Antibody substitutions at the strand-and-helix surface of a DUF4325 protein

The surface in question was a stretch of beta strands, with neighbouring helices and loops, on a DUF4325 domain-containing protein from Bacillales. It mixed hydrophobic side chains with polar ones, including several lysines. The binder was an antibody Fv. Every structure here was computed, and every verdict on binding came from a prediction of the interface rather than a measurement.

Target sequence: MVIQITDHVNHCVTNADGDIIRNLILGELLNENIVTVSFKNVLGVSSSFMNSAFIALLDDVSFEVIKKHLKIVHSTKTINDMMKKGVESV

Starting antibody: VH: EVQLVQSGAEVKKPGASVKVSCKASGYTFTSYAMHWVRQAPGQGLEWIGYIFIKYGLITYRRKFQGRVTMTADTSTSTVYMELSSLRSEDTAVYYCARAGGKGTVVSPLAYWGQGTLVTVSS VL: DVQVTQSPSSLSASVGDRVTITCRSSQSSDNPFGYSSFSWYLHKPGKAPQLLIYEDDKRASGVPDRFSGSGSGTDFTLTISSLQPEDFATYYCQQIYGELYTFGQGTKVEIK

A model of the two together, with the target as the first chain:
């Protein structure tokens, strides 16, 4: 399954924006399905969005599940750096 | 049966462009990513990029950014790779390769075309 | 860019030998949002490459059980438990990291 972020949220700013994306991802991960998340046409993200969308996945699934099933495409260095910092602060 | 049939060999001069085709059959064409890989004489395999039509996703290896264009024609189930500003080091066999997993770009390259030799010589 | 290095670059072996090829990446698979998996391909002159192993240790359909993949982090291994005449070829590892596909330089397995 491919999740185009801009198909599901207008902006990547709030925890509520992040919760929408997290729930789509989590539905696939709990079924052990591969899910690809595309940042195509995403102009920017907040730390609140990133925390709710991605970091909060660790509340329900392990690092191993995420490493094997969650794919990220069309990301930027800034977005990747925010993900790394978020994982490091857990 | 999944089949990938590529266009014939090409001879080009430096500075020209080449457009290689890959006609697919035996599966839902738009639902799998199509990759391009090349092998220069005496060298290993080199990934060029992919196109995934269903989601409008295209990614090129940085080395080829600005020189490669991948397109598709869904009416003929054909993917194209065009490489411009050719140099002698672009002499290689070019392969199309389909992803093994439906609906994902991050799967192994399970099905391969027969290859297309592109020779760049002055 | 990710760098993927195979060892050895070539080897000579006899039918029945156990062959081990290693693959090392400059990118770790320990970051949950830095997706990584390894695959192995066989390539013979004049033929298209053939997928052998994917997702680190899974055999592709129709691949004999003498082929196995193992490893963790940045270090992965292809093992051929008993080399057969049809196994003399060049072997490539490939890392998928994010959306990028990176091949190793290849390992040529020749008859001794």
């Amino acid at each position: 399954m491919v999740i185009q972020i801009t198909d599901h949220v207008n902006h990547c700013v709030t925890n509520a924006d992040g919760d929408i994306i997290r729930n789509l991802i989590l539905g696939e991960l709990l079924n052990e399905n591969i899910v690809t998340v595309s940042f195509k046409n995403v102009l920017g993200v907040s730390s609140s969005f990133m925390n709710s969308a991605f970091i909060a996945l660790l509340d329900d699934v392990s690092f191993e599940v995420i490493k094997k099933h969650l794919k990220i495409v069309h990301s930027t260095k800034t977005i990747n750096d925010m993900m790394k910092k978020g994982v490091e602060s857990v | 049966e999944v089949q990938l049939v590529q266009s014939g060999a090409e001879v080009k001069k430096p500075g020209a462009s080449v457009k290689v085709s890959c006609k697919a059959s035996g599966y839902t064409f738009t639902s799998y990513a199509m990759h391009w890989v090349r092998q220069a004489p005496g060298q290993g395999l080199e990934w060029i990029g992919y196109i995934f039509i269903k989601y409008g996703l295209i990614t090129y290896r940085r080395k080829f950014q600005g020189r490669v264009t991948m397109t598709a024609d869904t009416s003929t189930s054909t993917v194209y790779m065009e490489l411009s500003s050719l140099r002698s080091e672009d002499t290689a066999v070019y392969y199309c390769a389909r992803a093994g997993g439906k609906g994902t770009v991050v799967s192994p390259l399970a099905y391969w075309g027969q290859g297309t030799l592109v020779t760049v010589s002055s | 860019d990710v760098q993927v290095t195979q060892s050895p670059s070539s080897l000579s072996a006899s039918v029945g030998d156990r062959v081990t090829i290693t693959c090392r990446s400059s990118q770790s698979s320990d970051n949950p949002f830095g997706y990584s998996s390894f695959s192995w391909y066989l390539h013979k002159p004049g033929k298209a490459p053939q997928l052998l192993i994917y997702e680190d240790d899974k055999r592709a359909s129709g691949v004999p059980d003498r082929f196995s993949g193992s490893g963790s982090g940045t270090d992965f291994t292809l093992t051929i438990s008993s080399l057969q005449p049809e196994d003399f070829a060049t072997y490539y590892c490939q890392q998928i990291y994010g959306e990028l596909y990176t091949f190793g330089q290849g390992t040529k397995v020749e008859i001794k």

Numbering ran sequentially along each chain, without an antibody scheme. Each round was built on and compared with the reference, meaning the best design so far, and only rounds with a positive predicted effect were carried forward. The first reference, the starting antibody, could not be placed reliably on the target.

Round 1 changed heavy-chain valine 105 to glutamine in CDR-H3 and light-chain aspartate 56 to glycine in CDR-L2, and the predicted effect was negative. Neither design had a dependable binding geometry, so contacts could not explain the difference.

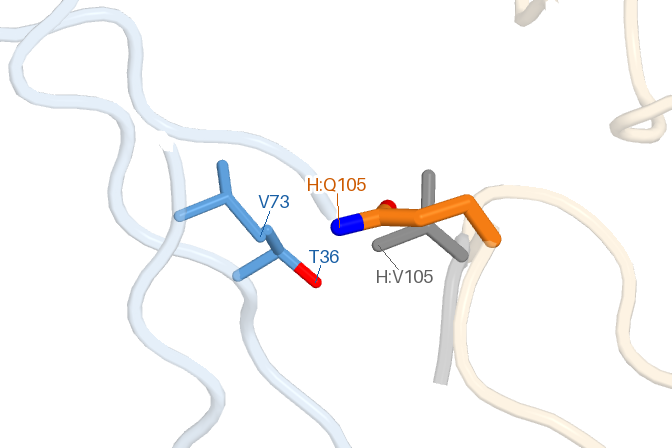
Heavy-chain valine 105 to glutamine near target Thr36 and Val73, with the old side chain gray, the new one orange and target residues blue. Here and below, any dashes link polar atoms that lie close in one sampled model; the text counts only contacts that most of the models share.

Round 2 tried heavy-chain valine 105 to histidine with light-chain aspartate 56 to glutamate, also with a negative predicted effect. Placement remained uncertain, and the polar ring could not be judged separately from the longer acid.

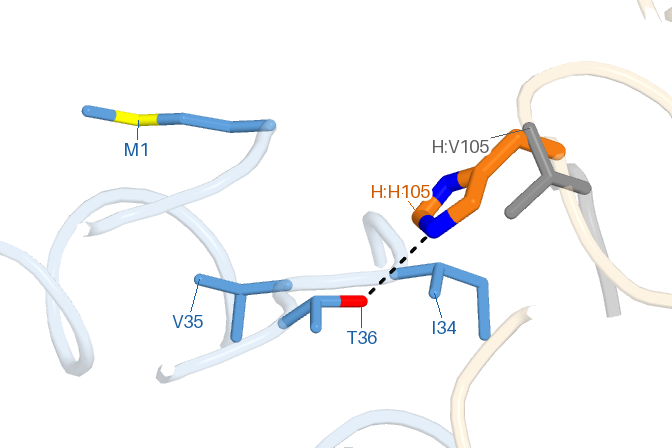
Heavy-chain valine 105 to histidine near target Met1, Ile34 and Thr36, with the old binder laid onto the new pose.

Round 3 combined heavy-chain threonine 104 to valine, light-chain aspartate 56 to glutamate and light-chain glutamate 99 to aspartate. The predicted effect was positive, and this became the reference. An interface could now be read: heavy-chain Val104 grazed target Ile34 and Lys71, light-chain Asp99 in CDR-L3 rested against target Val73, and light-chain Glu56 made no consistent contact. This round alone could not assign the credit.

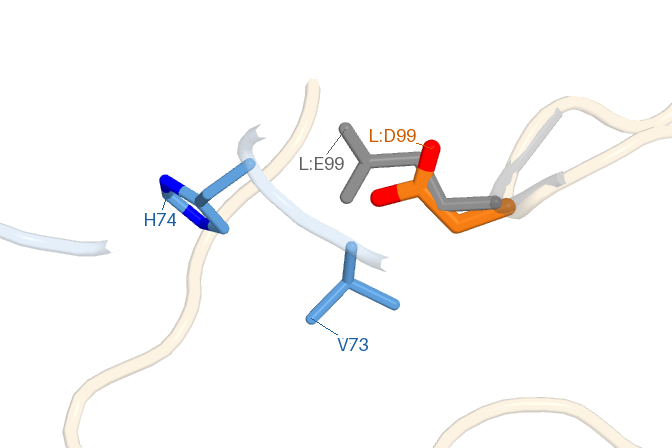
Light-chain glutamate 99 to aspartate beside target Val73 and His74.

In round 4, light-chain aspartate 30 to tyrosine and asparagine 31 to tryptophan had a strongly negative predicted effect. Both original CDR-L1 residues had brushed target Phe63, with the asparagine also reaching Lys84 and Val87. The variant had no reliable placement, perhaps because two large rings crowded these helices.

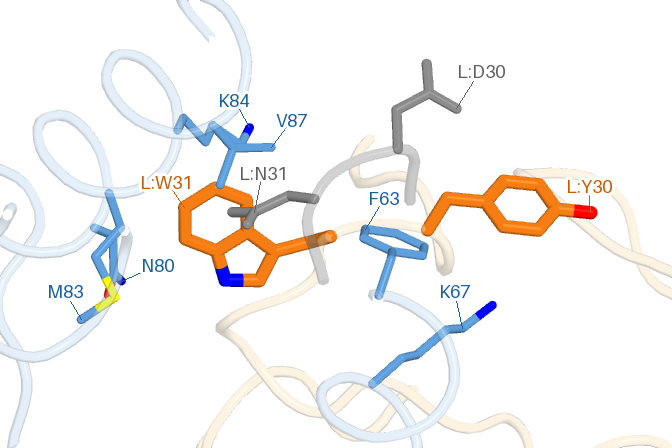
Light-chain aspartate 30 to tyrosine and asparagine 31 to tryptophan near target Phe63, Lys67, Lys84 and Val87.

Round 5 paired heavy-chain tyrosine 55 to tryptophan with light-chain phenylalanine 33 to isoleucine, and the prediction was sharply negative. The tyrosine, in CDR-H2, had lain against target Val2, with a backbone hydrogen bond to Gln4. The phenylalanine had nestled among target Phe54, Ile55, Ile66, Leu70, Ile72, Met83 and Val87. Isoleucine may have underfilled that hydrophobic pocket, but either substitution could have left the complex as ill-defined as it was.

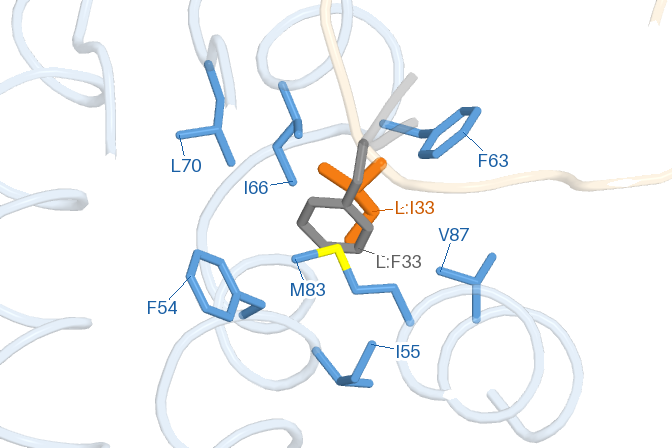
Light-chain phenylalanine 33 to isoleucine among target Phe54, Ile66, Leu70, Met83 and Val87.

Round 6 changed heavy-chain valine 105, light-chain phenylalanine 33 and light-chain aspartate 99 all to tyrosine, with a large negative predicted effect. The originals had contacted target Thr36, the pocket and Val73, respectively, and no trustworthy arrangement remained. Burying a hydroxyl among hydrophobic residues is generally costly, although that cause was not isolated.

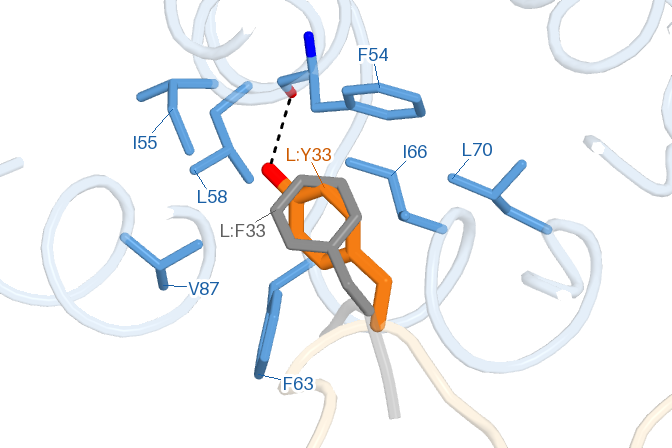
Light-chain phenylalanine 33 to tyrosine among target Phe54, Leu58, Ile66, Leu70 and Val87.

For round 7, heavy-chain isoleucine 58 to serine plus light-chain asparagine 31 to aspartate, the predicted effect was negative. The isoleucine had hydrogen-bonded to target His74 through its backbone, which serine could also do, and the asparagine had only skimmed the helices. Those contacts did not readily explain why the placement became uncertain.

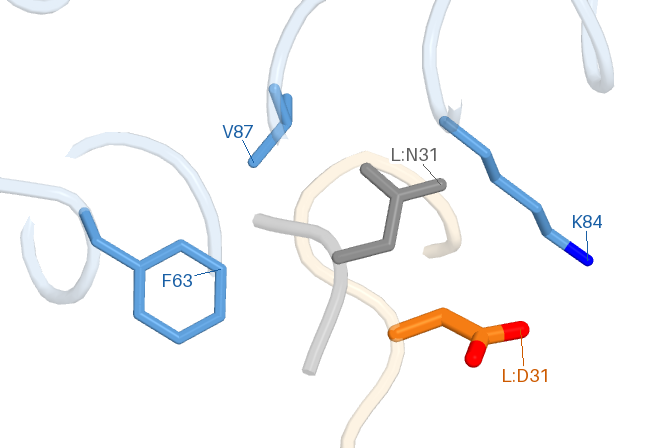
Light-chain asparagine 31 to aspartate near target Phe63, Lys84 and Val87.

Round 8 brought heavy-chain glycine 56 to aspartate, heavy-chain leucine 57 to asparagine and light-chain glutamate 56 to aspartate. Their predicted effect was strongly negative. The glycine backbone had bonded to target Lys40, the leucine had leaned on Lys40 and His74, and the glutamate had no steady partner. Losing glycine's conformational freedom or leucine's nonpolar surface might explain why the variant found no clear position.

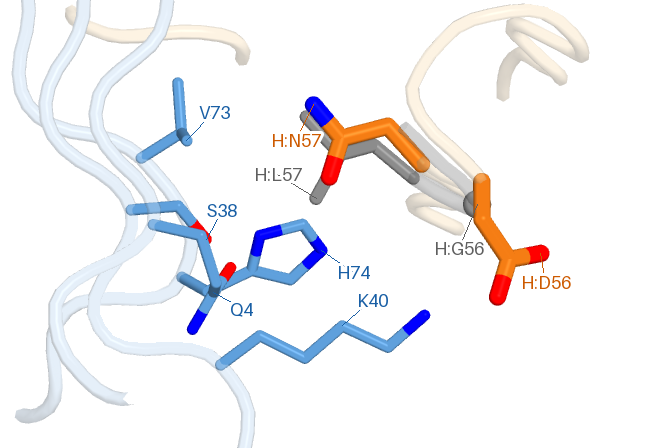
Heavy-chain glycine 56 to aspartate and leucine 57 to asparagine near target Gln4, Lys40 and His74.

In round 9, heavy-chain leucine 57 to phenylalanine and light-chain tyrosine 35 to methionine came out negative in the prediction. The leucine had fitted against target Lys40 and His74, and the tyrosine against Lys71. The new contacts were unresolved, but hydrophobic character alone apparently did not suffice at one or both sites.

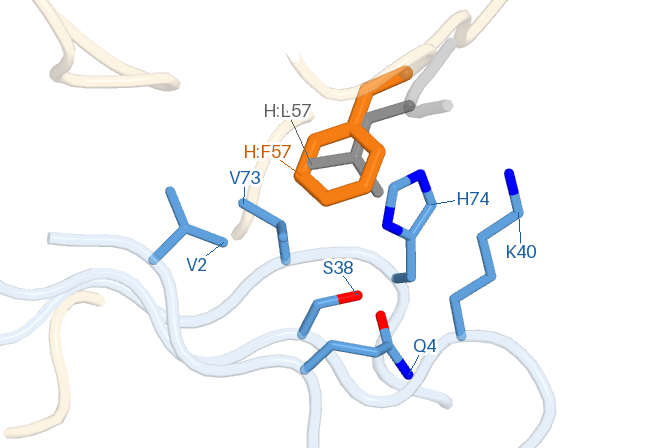
Heavy-chain leucine 57 to phenylalanine near target Val2, Lys40 and His74.

Round 10 changed only light-chain tyrosine 35 to threonine, and the predicted effect was negative. The contact with target Lys71 gave way to an uncertain complex. An aromatic face can lie along a lysine's hydrocarbon stem, a fit that neither threonine nor the earlier methionine was likely to reproduce.

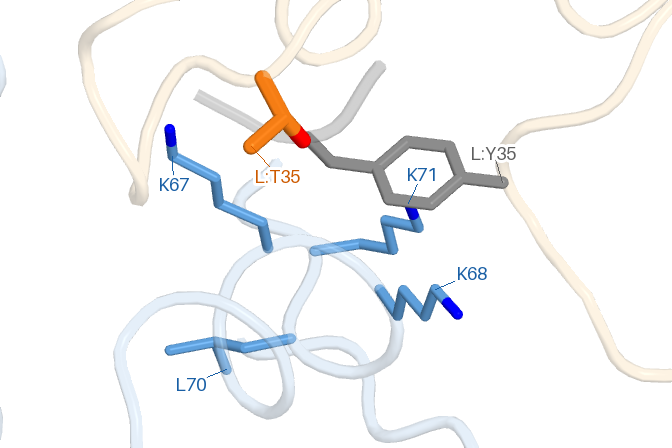
Light-chain tyrosine 35 to threonine near target Lys67, Lys68, Leu70 and Lys71.

Round 11 returned light-chain aspartate 99 to glutamate, with a strongly positive predicted effect that made it the reference. Aspartate had touched only target Val73, whereas glutamate also met His74 and hydrogen-bonded to its backbone. The charge was unchanged, so the extra methylene probably supplied the reach. Heavy-chain Val104 also settled against target Lys71 and gained a backbone hydrogen bond to Thr36.

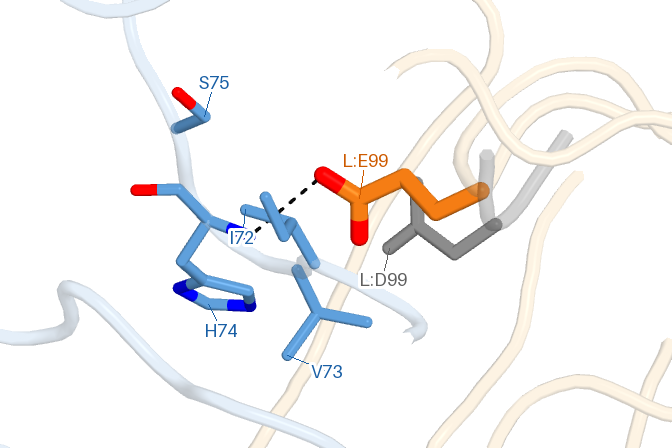
Light-chain aspartate 99 to glutamate beside target Ile72, Val73, His74 and Ser75.

Round 12 took heavy-chain valine 104 to threonine, and the predicted effect was strongly negative. The backbone bond to target Thr36 survived, but the packing against Ile34 and Lys71 disappeared. Threonine has a hydroxyl where valine has a methyl, so lost nonpolar contact was the likely cost in this version of the loop. A backbone bond gained between heavy-chain Tyr55 and target Gln4 did not compensate.

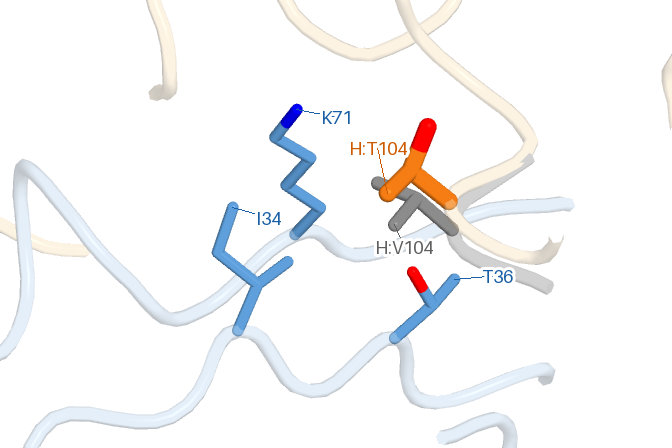
Heavy-chain valine 104 to threonine beside target Ile34, Thr36 and Lys71.

In round 13, heavy-chain glycine 101 to aspartate was essentially neutral in the prediction, and the reference stayed. Neither residue at this CDR-H3 position held a target contact, which probably explained the tolerance.

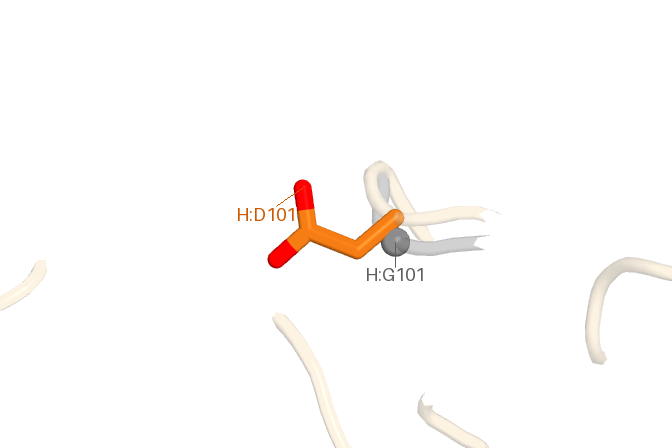
Heavy-chain glycine 101 to aspartate, with no target residue close enough to draw.

Round 14, heavy-chain tyrosine 50 to arginine, produced a large negative predicted effect. The tyrosine had made only glancing contact with target Val73 and His74, yet the variant could not be positioned with confidence. Such light contact did not account for the loss, though the ring may have supported nearby antibody loops.

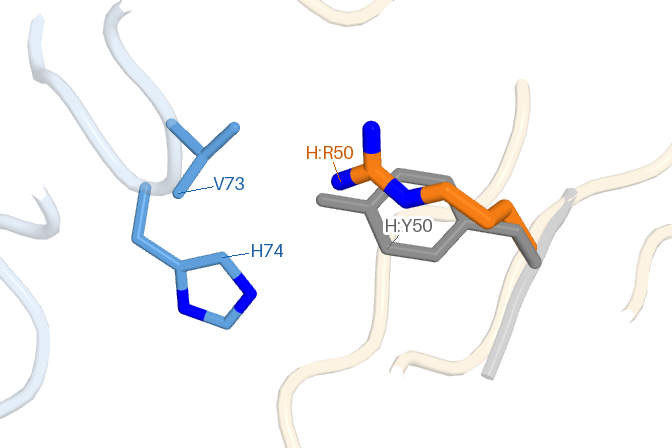
Heavy-chain tyrosine 50 to arginine near target Val73 and His74, with the variant laid onto the earlier design's pose.

Round 15 changed light-chain phenylalanine 33 to valine, and the prediction was heavily negative. Valine lost the pocket contacts and sat against target Asn80 and Lys84 instead, while heavy-chain Leu57 picked up target Ser38. Alongside the isoleucine and tyrosine variants, this single substitution suggested that the pocket needed a large, wholly nonpolar ring.

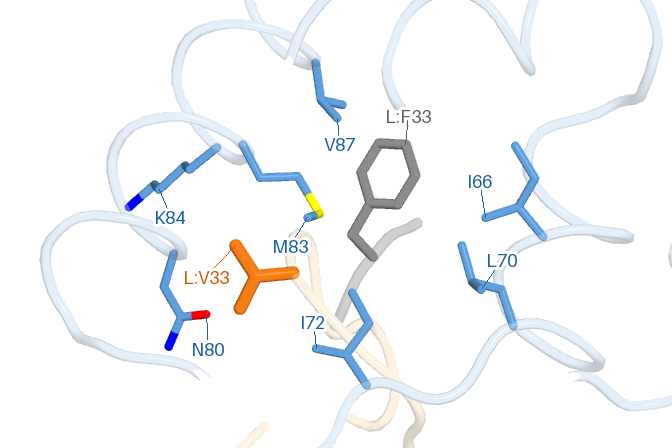
Light-chain phenylalanine 33 to valine near target Ile66, Leu70, Asn80, Met83 and Lys84.

Round 16 combined heavy-chain threonine at 104 with a neighbouring change, as valine 104 to threonine and valine 105 to proline. The predicted effect was positive, and both entered the reference. Threonine now lay against target Ile34 and hydrogen-bonded to Thr36, while proline only grazed Thr36 and Val73, in place of valine's firmer contact with Thr36. Elsewhere, heavy-chain Gly103 gained a backbone-to-backbone bond with target Met1, heavy-chain Tyr55 bonded to the backbone of target Val2, and heavy-chain Leu57 reached that same valine. Only the proline distinguished this design from round 12, so it probably helped by shaping the loop.

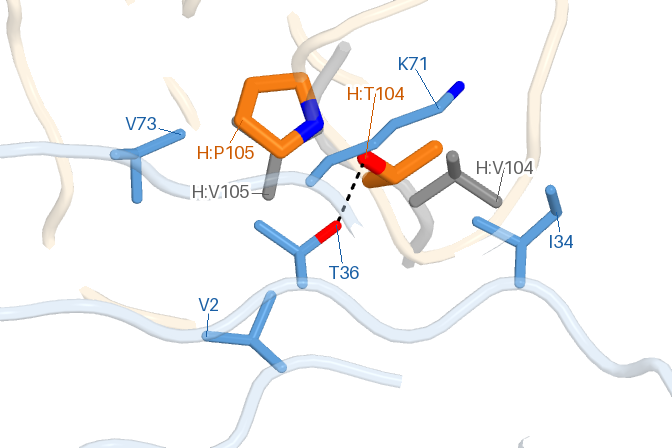
Heavy-chain valine 104 to threonine and valine 105 to proline near target Ile34, Thr36, Lys71 and Val73.

In round 17, heavy-chain tyrosine 55 to phenylalanine and glycine 103 to lysine had a strongly negative predicted effect. Phenylalanine still touched target Val2 but, lacking the hydroxyl, made no hydrogen bond. Lysine lost the backbone bond to target Met1 and merely brushed that area. Heavy-chain Leu57 left target Val2, and light-chain Asn31 lost its packing against target Phe63 and Lys67, although heavy-chain Thr104 and light-chain Pro32 gained contacts. Either missing bond could have contributed.

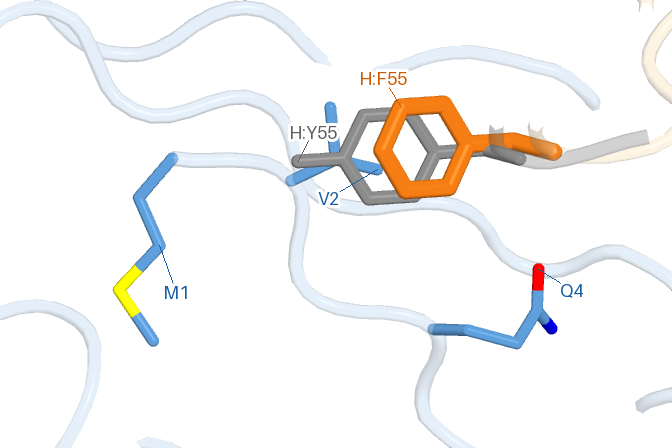
Heavy-chain tyrosine 55 to phenylalanine near target Met1, Val2 and Gln4.

The best design overall came from round 16, with a confidently modelled interface and far better predicted binding than the start. Its only net substitutions were heavy-chain valine 105 to proline and light-chain aspartate 56 to glutamate.

Final antibody: VH: EVQLVQSGAEVKKPGASVKVSCKASGYTFTSYAMHWVRQAPGQGLEWIGYIFIKYGLITYRRKFQGRVTMTADTSTSTVYMELSSLRSEDTAVYYCARAGGKGTPVSPLAYWGQGTLVTVSS VL: DVQVTQSPSSLSASVGDRVTITCRSSQSSDNPFGYSSFSWYLHKPGKAPQLLIYEEDKRASGVPDRFSGSGSGTDFTLTISSLQPEDFATYYCQQIYGELYTFGQGTKVEIK

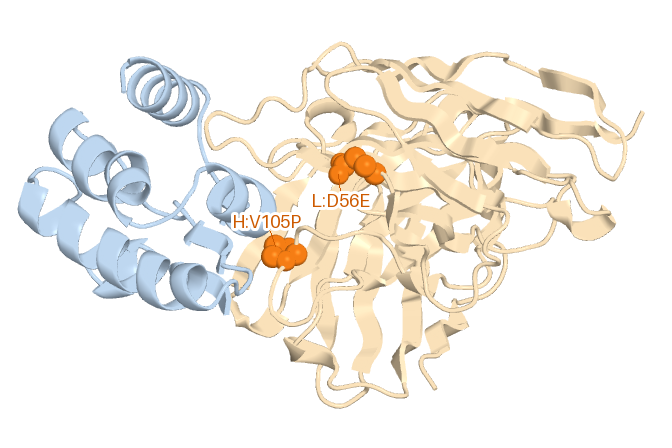
The final complex, with the target pale blue, the binder pale orange and side chains that differ from the start as orange spheres.

Against this target, the predictions favored phenylalanine at light-chain 33, seated among target Leu58, Ile66, Leu70, Met83 and Val87, with light-chain Asn31 and Pro32 on the adjoining helices. Along the strand, they favored light-chain Tyr35 against target Lys71, which heavy-chain Val106 also held, and a glutamate at light-chain 99 long enough to reach the backbone of target His74. In the heavy chain, they favored keeping Tyr50 and the run from Tyr55 to Thr59, which packed and hydrogen-bonded across target Val2, Lys40 and His74. Heavy-chain Gly103, Thr104 and Pro105 formed the preferred CDR-H3 segment, but valine was better at 104 when 105 was also valine. The changes to avoid were shrinking light-chain 33, 35 or 99 and putting arginine at heavy-chain 50. With less certainty, because they came in combinations, the predictions also disfavored bulky rings at light-chain 30 and 31, a hydroxyl in the pocket, and losing the hydrogen bonds to the target's N-terminal backbone.